Engineer: A phenylalanine on one helix of the target meets several binder side chains at once. The target is an OmpR family response regulator from an Acidiphilium two-component system, and the design is a 71-residue minibinder.

Target sequence: MALTTKTQILIVEDDPDVGRFLVTALSEAGHDVSWASSGKDGMADALGGSHGLIILDRQLGDDIDGVDILKAVRATGRTVPALFLSGQGELSDWVQGLQAGGDDYLIKPFSFAELLTRIDALLQPHAETAPAGASSGI

Starting binder: SSKWGRALARLLRYEYSMTPDQLEELRRIVREAEEYGLSDEEVERRLDALLIGVPVTVYMAFRQFVREMKQ

A model of the two together, with the target as the first chain:
Amino acid sequence: MALTTKTQILIVEDDPDVGRFLVTALSEAGHDVSWASSGKDGMADALGGSHGLIILDRQLGDDIDGVDILKAVRATGRTVPALFLSGQGELSDWVQGLQAGGDDYLIKPFSFAELLTRIDALLQPHAETAPAGASSGI
Amino acid sequence: SSKWGRALARLLRYEYSMTPDQLEELRRIVREAEEYGLSDEEVERRLDALLIGVPVTVYMAFRQFVREMKQ
Repeated sequence: MALTTKTQILIVEDDPDVGRFLVTALSEAGHDVSWASSGKDGMADALGGSHGLIILDRQLGDDIDGVDILKAVRATGRTVPALFLSGQGELSDWVQGLQAGGDDYLIKPFSFAELLTRIDALLQPHAETAPAGASSGI
Repeated sequence: SSKWGRALARLLRYEYSMTPDQLEELRRIVREAEEYGLSDEEVERRLDALLIGVPVTVYMAFRQFVREMKQ
């Protein structure tokens, strides 16, 4: 048994400078991170893996929107949270529903501190609903 | 002049991504580093604490500079 509670994070980001930075910086923050540099690879990795969080750039260079990746994952019955990195633009009704479903978004430009805060919040729902883990009959 | 003066020069290329207060603090950290002879570790810590909260592209540039400085 791995004694870590680390959650594997999948990052789908087609900008190589951003992808490399995120892998390095999130790994230094203690997360287990993998990176897909295209929507196609991100779709394959998201469907084939068992990640605890998926970070999805909305603007991927191929014809796959990050939203399509999440929809495909949800169609398999998985409830893994997603964090979308969105440009300044409209938030569609679909995006507004993300938080109700346990997902979230960040509007570019954002800071690394904001990213970390959102990641921690999205991973915390597992701990927050676990009286057996945190509140063990107090 | 100093390595942190060079860091400042690089980061000022992103000045439009920072608020005036953040820019003033950035300049103050570098000035105090030289004035008080702060260690590189302490300067790095202070800059990280400031820059982790600015747009990520600036923070990326800072982290790259630190990596290069330690080579």

How do they fit together?

Analyst: That phenylalanine is the target's F21, contacted by V56, Y59, M60 and R63 on binder helix 4. R63 also forms a salt bridge with target E28. The binder's I52 lies against target F112 and A113, and its P55 against target P109. All structures and binding effects here are computed estimates, which only experiments could confirm.

Engineer: The starting binder is our current lead, then. What does I52→W, in helix 3, do?

Analyst: Predicted binding is much weaker. Isoleucine rests on target F112 and A113, with a backbone hydrogen bond to A113. The tryptophan variant has no reliable placement, perhaps because its double ring is too bulky where the backbones meet.

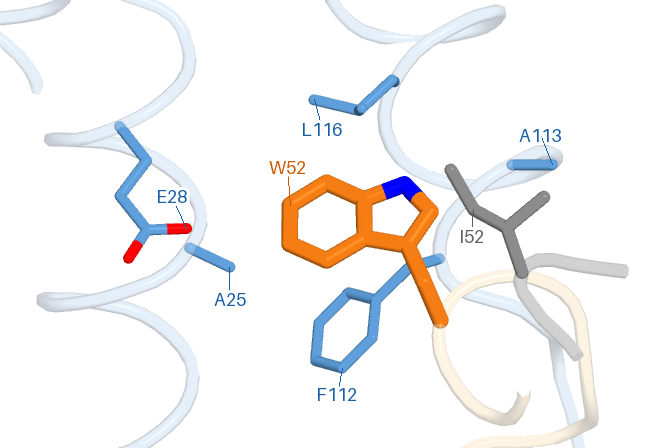
I52→W near target F112, A113 and L116, with the old side chain gray, the new one orange and target residues blue. Dashes in these pictures mark polar contacts in a single prediction; some don't hold up in repeat predictions, and the text doesn't count them.

Engineer: And V56→F, in helix 4?

Analyst: The modelled interface deteriorates sharply. Valine sits among target F21, F110 and F112, and its backbone hydrogen-bonds to F110. Another ring may crowd this aromatic cluster, though the variant's position is too uncertain to tell.

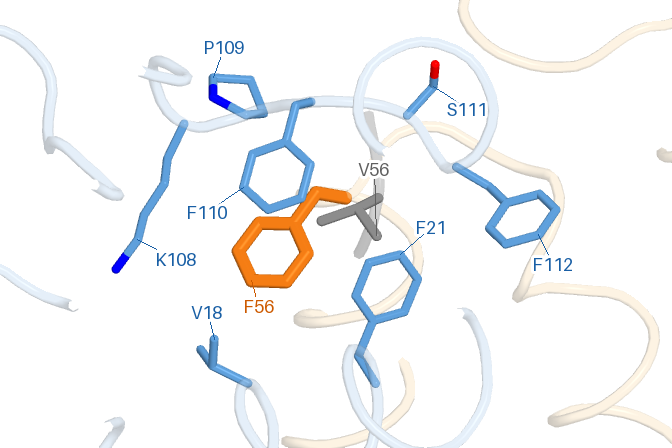
V56→F with target F21, F110 and F112.

Engineer: What about V56→Y?

Analyst: Predicted affinity decreases greatly. No dependable contacts replace those of valine. Tyrosine probably brings the same excess bulk, plus a hydroxyl that is costly to bury among nonpolar rings.

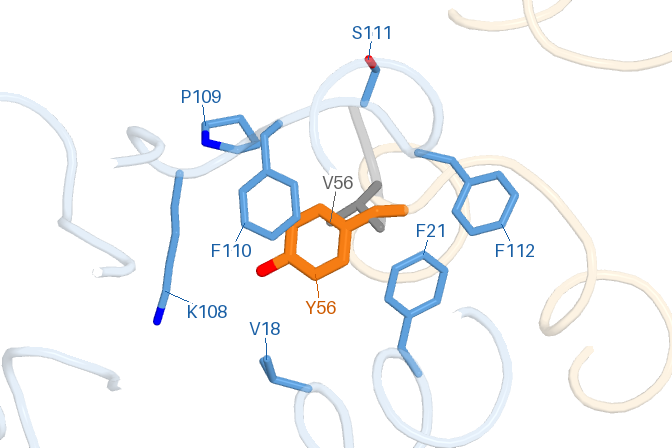
V56→Y near target V18, F21, F110 and F112.

Engineer: How does V54→H fare, in the loop between those helices?

Analyst: It is expected to hurt badly. Valine only grazes target F110, S111 and F112, yet the histidine variant cannot be placed with confidence. Such light contacts don't explain so large a loss.

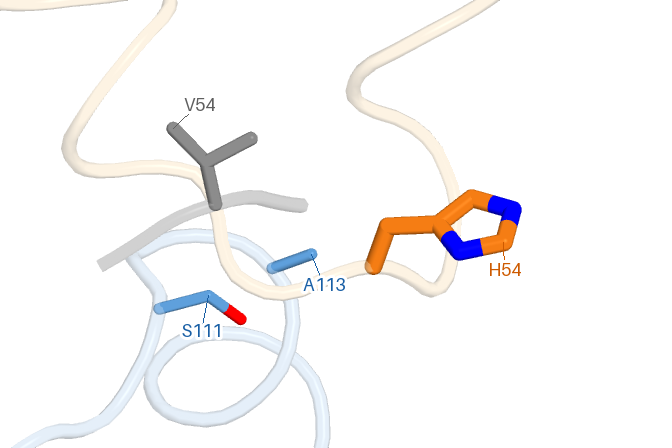
V54→H laid onto the earlier design's pose, beside target S111 and A113.

Engineer: What happens with Y59→F, in helix 4?

Analyst: Predicted binding is far weaker. Tyrosine lies against target F21 and F112, and removing just its hydroxyl leaves no convincing bound arrangement. No hydrogen bond is identified for that hydroxyl, so the cause is unclear.

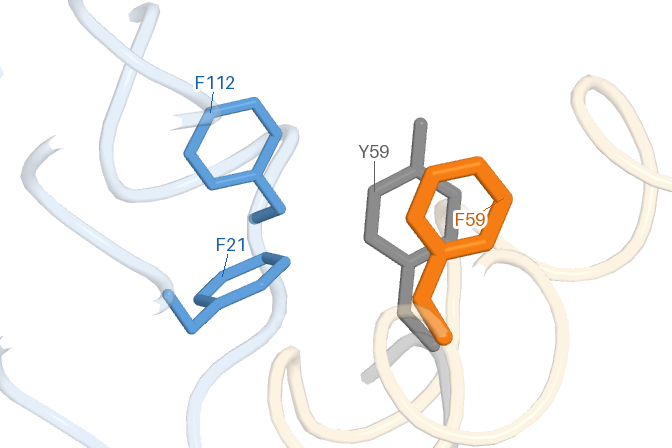
Y59→F overlaid on the earlier pose, with target F21 and F112.

Engineer: And next door, M60→V?

Analyst: There is a large decrease in predicted affinity. Methionine stretches across target D17, V18 and F21, whereas the valine variant has no settled position. A short, branched side chain plausibly cannot span that surface.

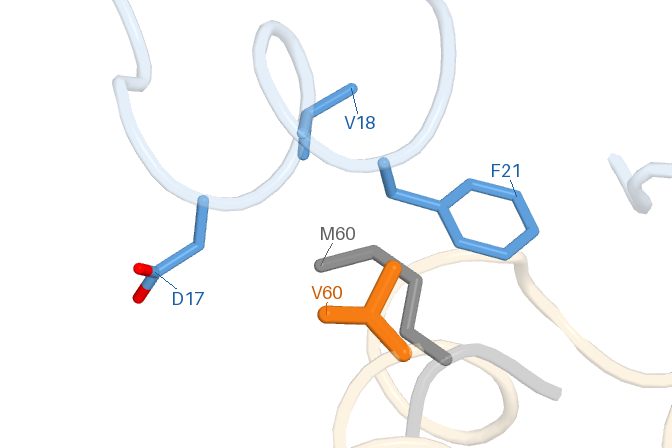
M60→V with target D17, V18 and F21.

Engineer: What does the round with Y59→I show?

Analyst: The modelled interface deteriorates severely. Tyrosine's contacts with target F21 and F112 give way to an uncertain placement. Isoleucine is hydrophobic, so that property alone seems insufficient here.

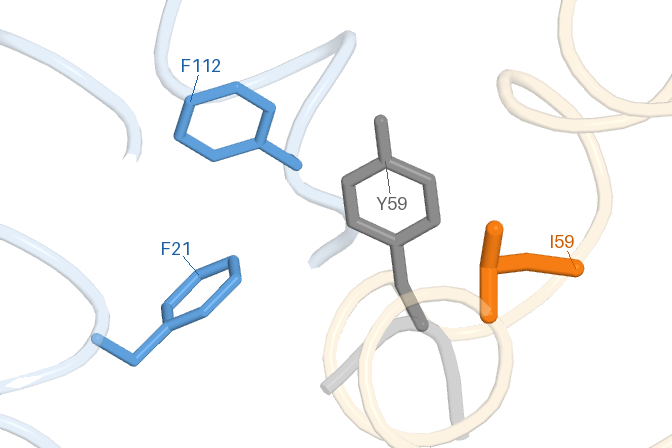
Y59→I superimposed on the earlier pose, near target F21 and F112.

Engineer: How about a smaller side chain, V56→A?

Analyst: That is expected to hurt a great deal, and no credible complex emerges. A lone methyl group probably underfills the space valine occupies among target F21, F110 and F112.

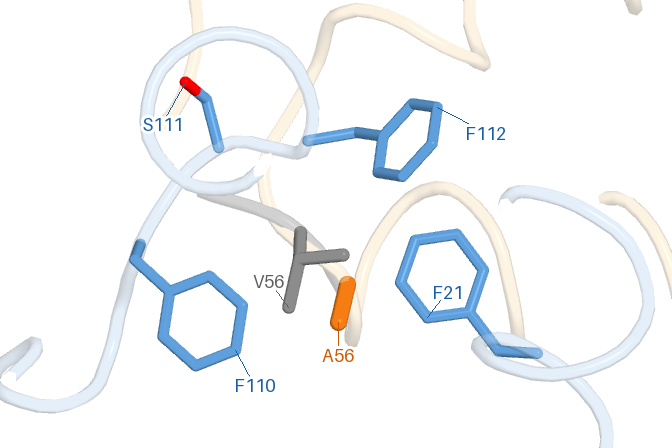
V56→A beside target F21, F110 and F112.

Engineer: And I52→V?

Analyst: Predicted binding is weaker, though the loss is smaller than with tryptophan. The placement again becomes unreliable. Valine is one carbon shorter than isoleucine and may cover target F112 and A113 less fully.

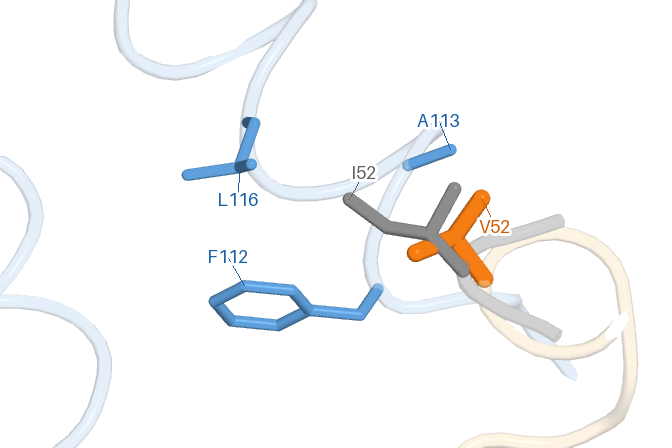
I52→V with target F112, A113 and L116.

Engineer: What comes of Y59→M?

Analyst: Predicted affinity decreases steeply, and the binder has no well-defined seat. A flexible chain may be a poor substitute for the flat ring that meets target F21 and F112.

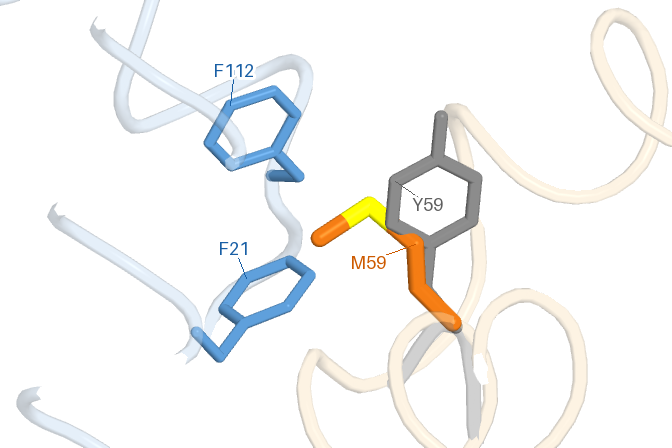
Y59→M laid onto the earlier pose, with target F21 and F112.

Engineer: And of Y59→V?

Analyst: Much weaker predicted binding follows, with no trustworthy contacts to inspect. Valine is probably too short to reach target F21 and F112 as tyrosine does. The starting binder remains the current lead.

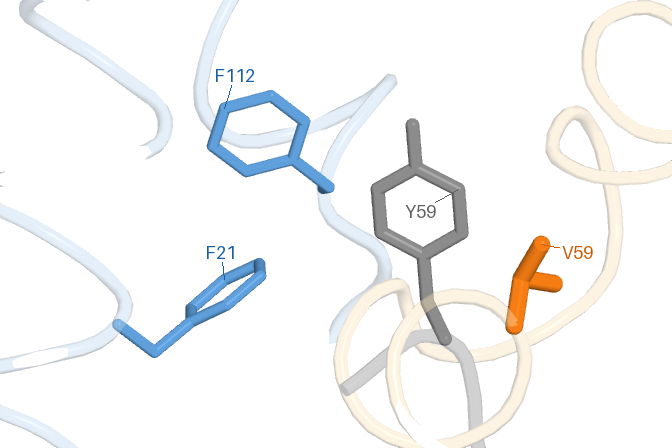
Y59→V overlaid on the earlier pose, beside target F21 and F112.

Engineer: What about V56→L?

Analyst: The modelled interface improves greatly, and this variant becomes the current lead. Leucine keeps valine's partners, target F21, F110 and F112, along with the backbone hydrogen bond to F110. Since the partners are unchanged, the likely gain is in fit. Leucine reaches farther than valine or alanine without the rigid bulk of an aromatic ring. It also suits a helix better than valine, but so does alanine, so that cannot be the whole explanation.

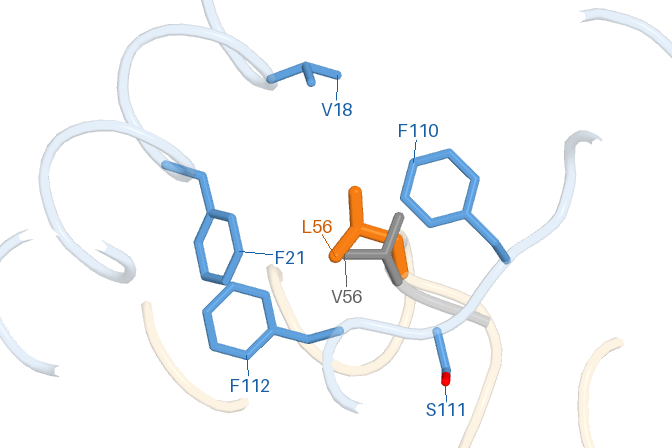
V56→L with target V18, F21, F110 and F112.

Engineer: With L56 carried forward, what does the loop replacement P55→M do?

Analyst: It is expected to hurt severely. Proline rests against target P109, while the methionine variant cannot be positioned reliably. Proline's restricted backbone may help shape the turn into helix 4.

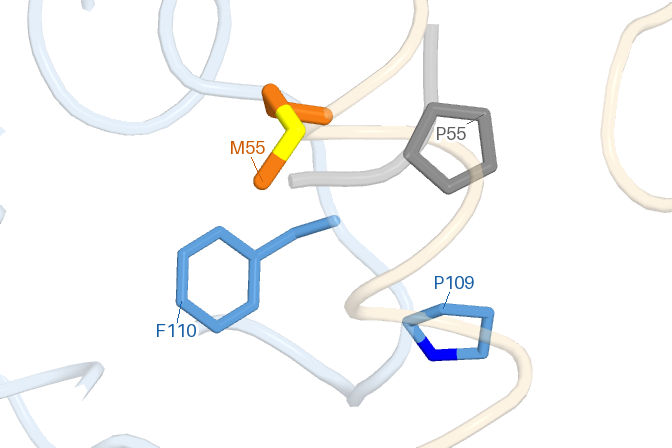
P55→M laid onto the earlier pose, near target P109 and F110.

Engineer: And G53→H, at the end of helix 3?

Analyst: Predicted affinity increases, so H53 joins L56 in the current lead. Glycine only brushes target S111 and A113, whereas histidine settles against A113. The added side chain probably covers more of the target, although losing glycine's flexibility could also steady the helix.

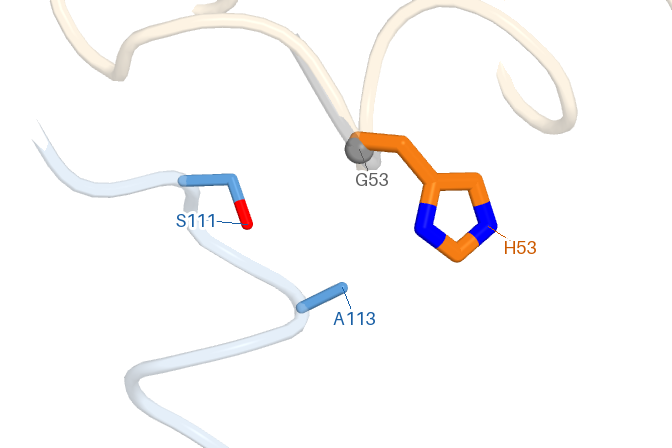
G53→H beside target S111 and A113.

Engineer: How does M60→K compare with that lead?

Analyst: Its predicted binding is far weaker. Lysine keeps the contact with target F21 but loses D17 and V18, and the binder's H53 comes away from target A113. Although D17 is acidic, no salt bridge appears. Together with the valine result, this suggests that the position needs both reach and nonpolar character.

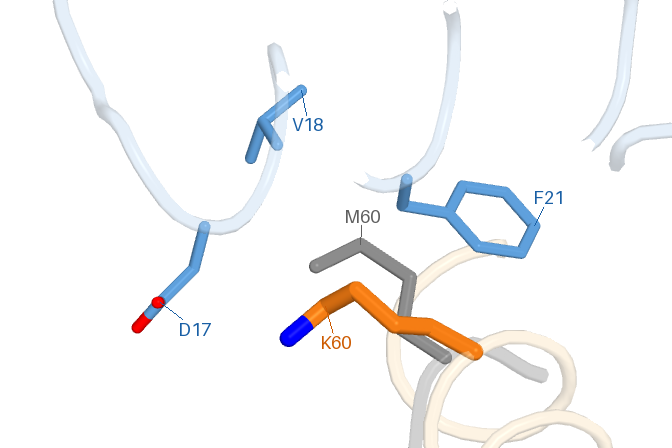
M60→K with target D17, V18 and F21.

Engineer: What happens in the round with Y59→W?

Analyst: The modelled interface deteriorates. Tryptophan retains target F21 and F112 and adds A25, while binder L56 gains target L22. However, binder I52 loses its packing against target A113. The larger ring may shift the binder, gaining contact in one place at the expense of fit in another.

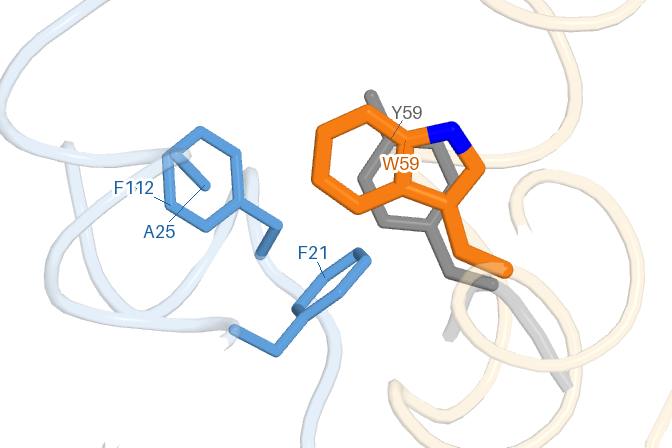
Y59→W with target F21, A25 and F112.

Engineer: And R63→H, farther along helix 4?

Analyst: Predicted affinity is essentially unchanged, and the current lead keeps arginine. Both side chains lie against target F21. The starting salt bridge to target E28 is already absent in the current lead, which may explain why giving up arginine costs so little.

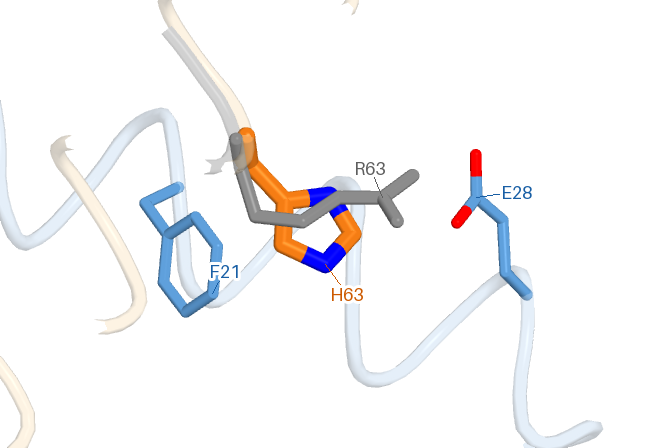
R63→H near target F21 and E28.

Engineer: What does L56→F do?

Analyst: It makes predicted binding much weaker. Leucine's contacts with target F21, F110 and F112, and its backbone hydrogen bond, have no reliable counterpart in the variant. As when phenylalanine replaces valine, the ring seems too large for the space.

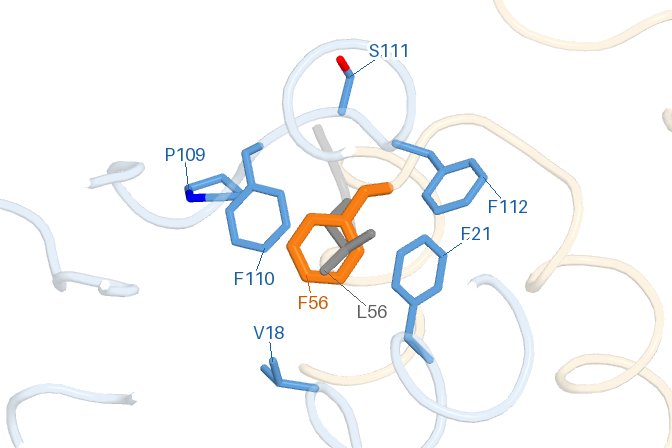
L56→F among target F21, F110 and F112.

Engineer: How about Y59→R?

Analyst: The modelled interface deteriorates drastically, leaving the binder's position in doubt. Arginine would put a charge where tyrosine's ring meets target F21 and F112. It can pair with aromatic rings in other settings, but apparently doesn't suit these.

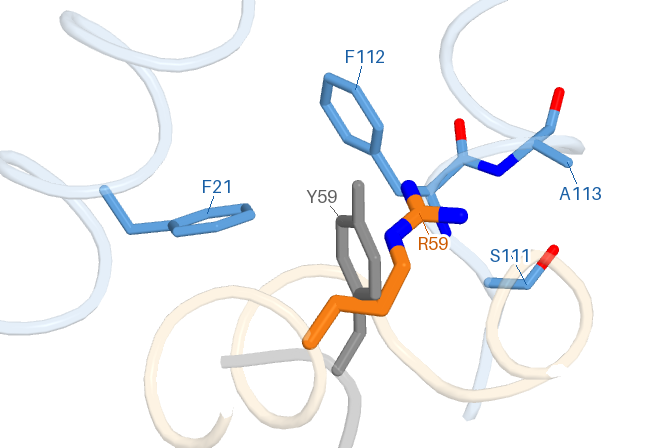
Y59→R overlaid on the earlier pose, with target F21, S111, F112 and A113.

Engineer: Which design comes out best overall?

Analyst: The one carrying G53→H/V56→L. Its predicted binding is far stronger than the starting binder's, and its interface is modelled with confidence.

Its sequence is: SSKWGRALARLLRYEYSMTPDQLEELRRIVREAEEYGLSDEEVERRLDALLIHVPLTVYMAFRQFVREMKQ

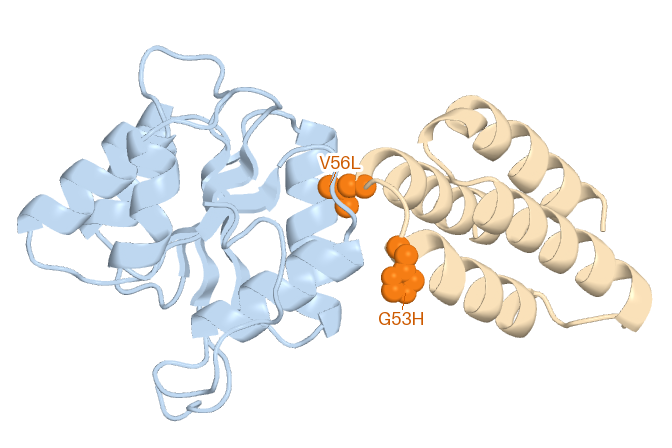
The whole final complex, with the target pale blue, the binder pale orange and the G53→H/V56→L side chains as orange spheres.

Engineer: So what does this target want from a binder?

Analyst: The predictions favor closely fitted, largely nonpolar side chains around target F21, F110 and F112. On binder helix 4, that means leucine at 56 to fill the aromatic cluster, tyrosine at 59 against F21 and F112, and a long, uncharged methionine at 60 across D17, V18 and F21. Position 63 accepts either arginine or histidine.

Along the neighboring stretch of the target, they favor binder I52 against F112 and A113, histidine over glycine at 53 against A113, and proline at 55 against P109. Backbone hydrogen bonds align the chains in the best design, from binder I52 to target F112 and A113 and from binder L56 to target F110.

They disfavor aromatic rings or alanine at 56, tryptophan or valine at 52, histidine at 54, methionine at 55, and valine or lysine at 60. At 59, every replacement examined is expected to hurt, even phenylalanine, so the predictions favor keeping tyrosine.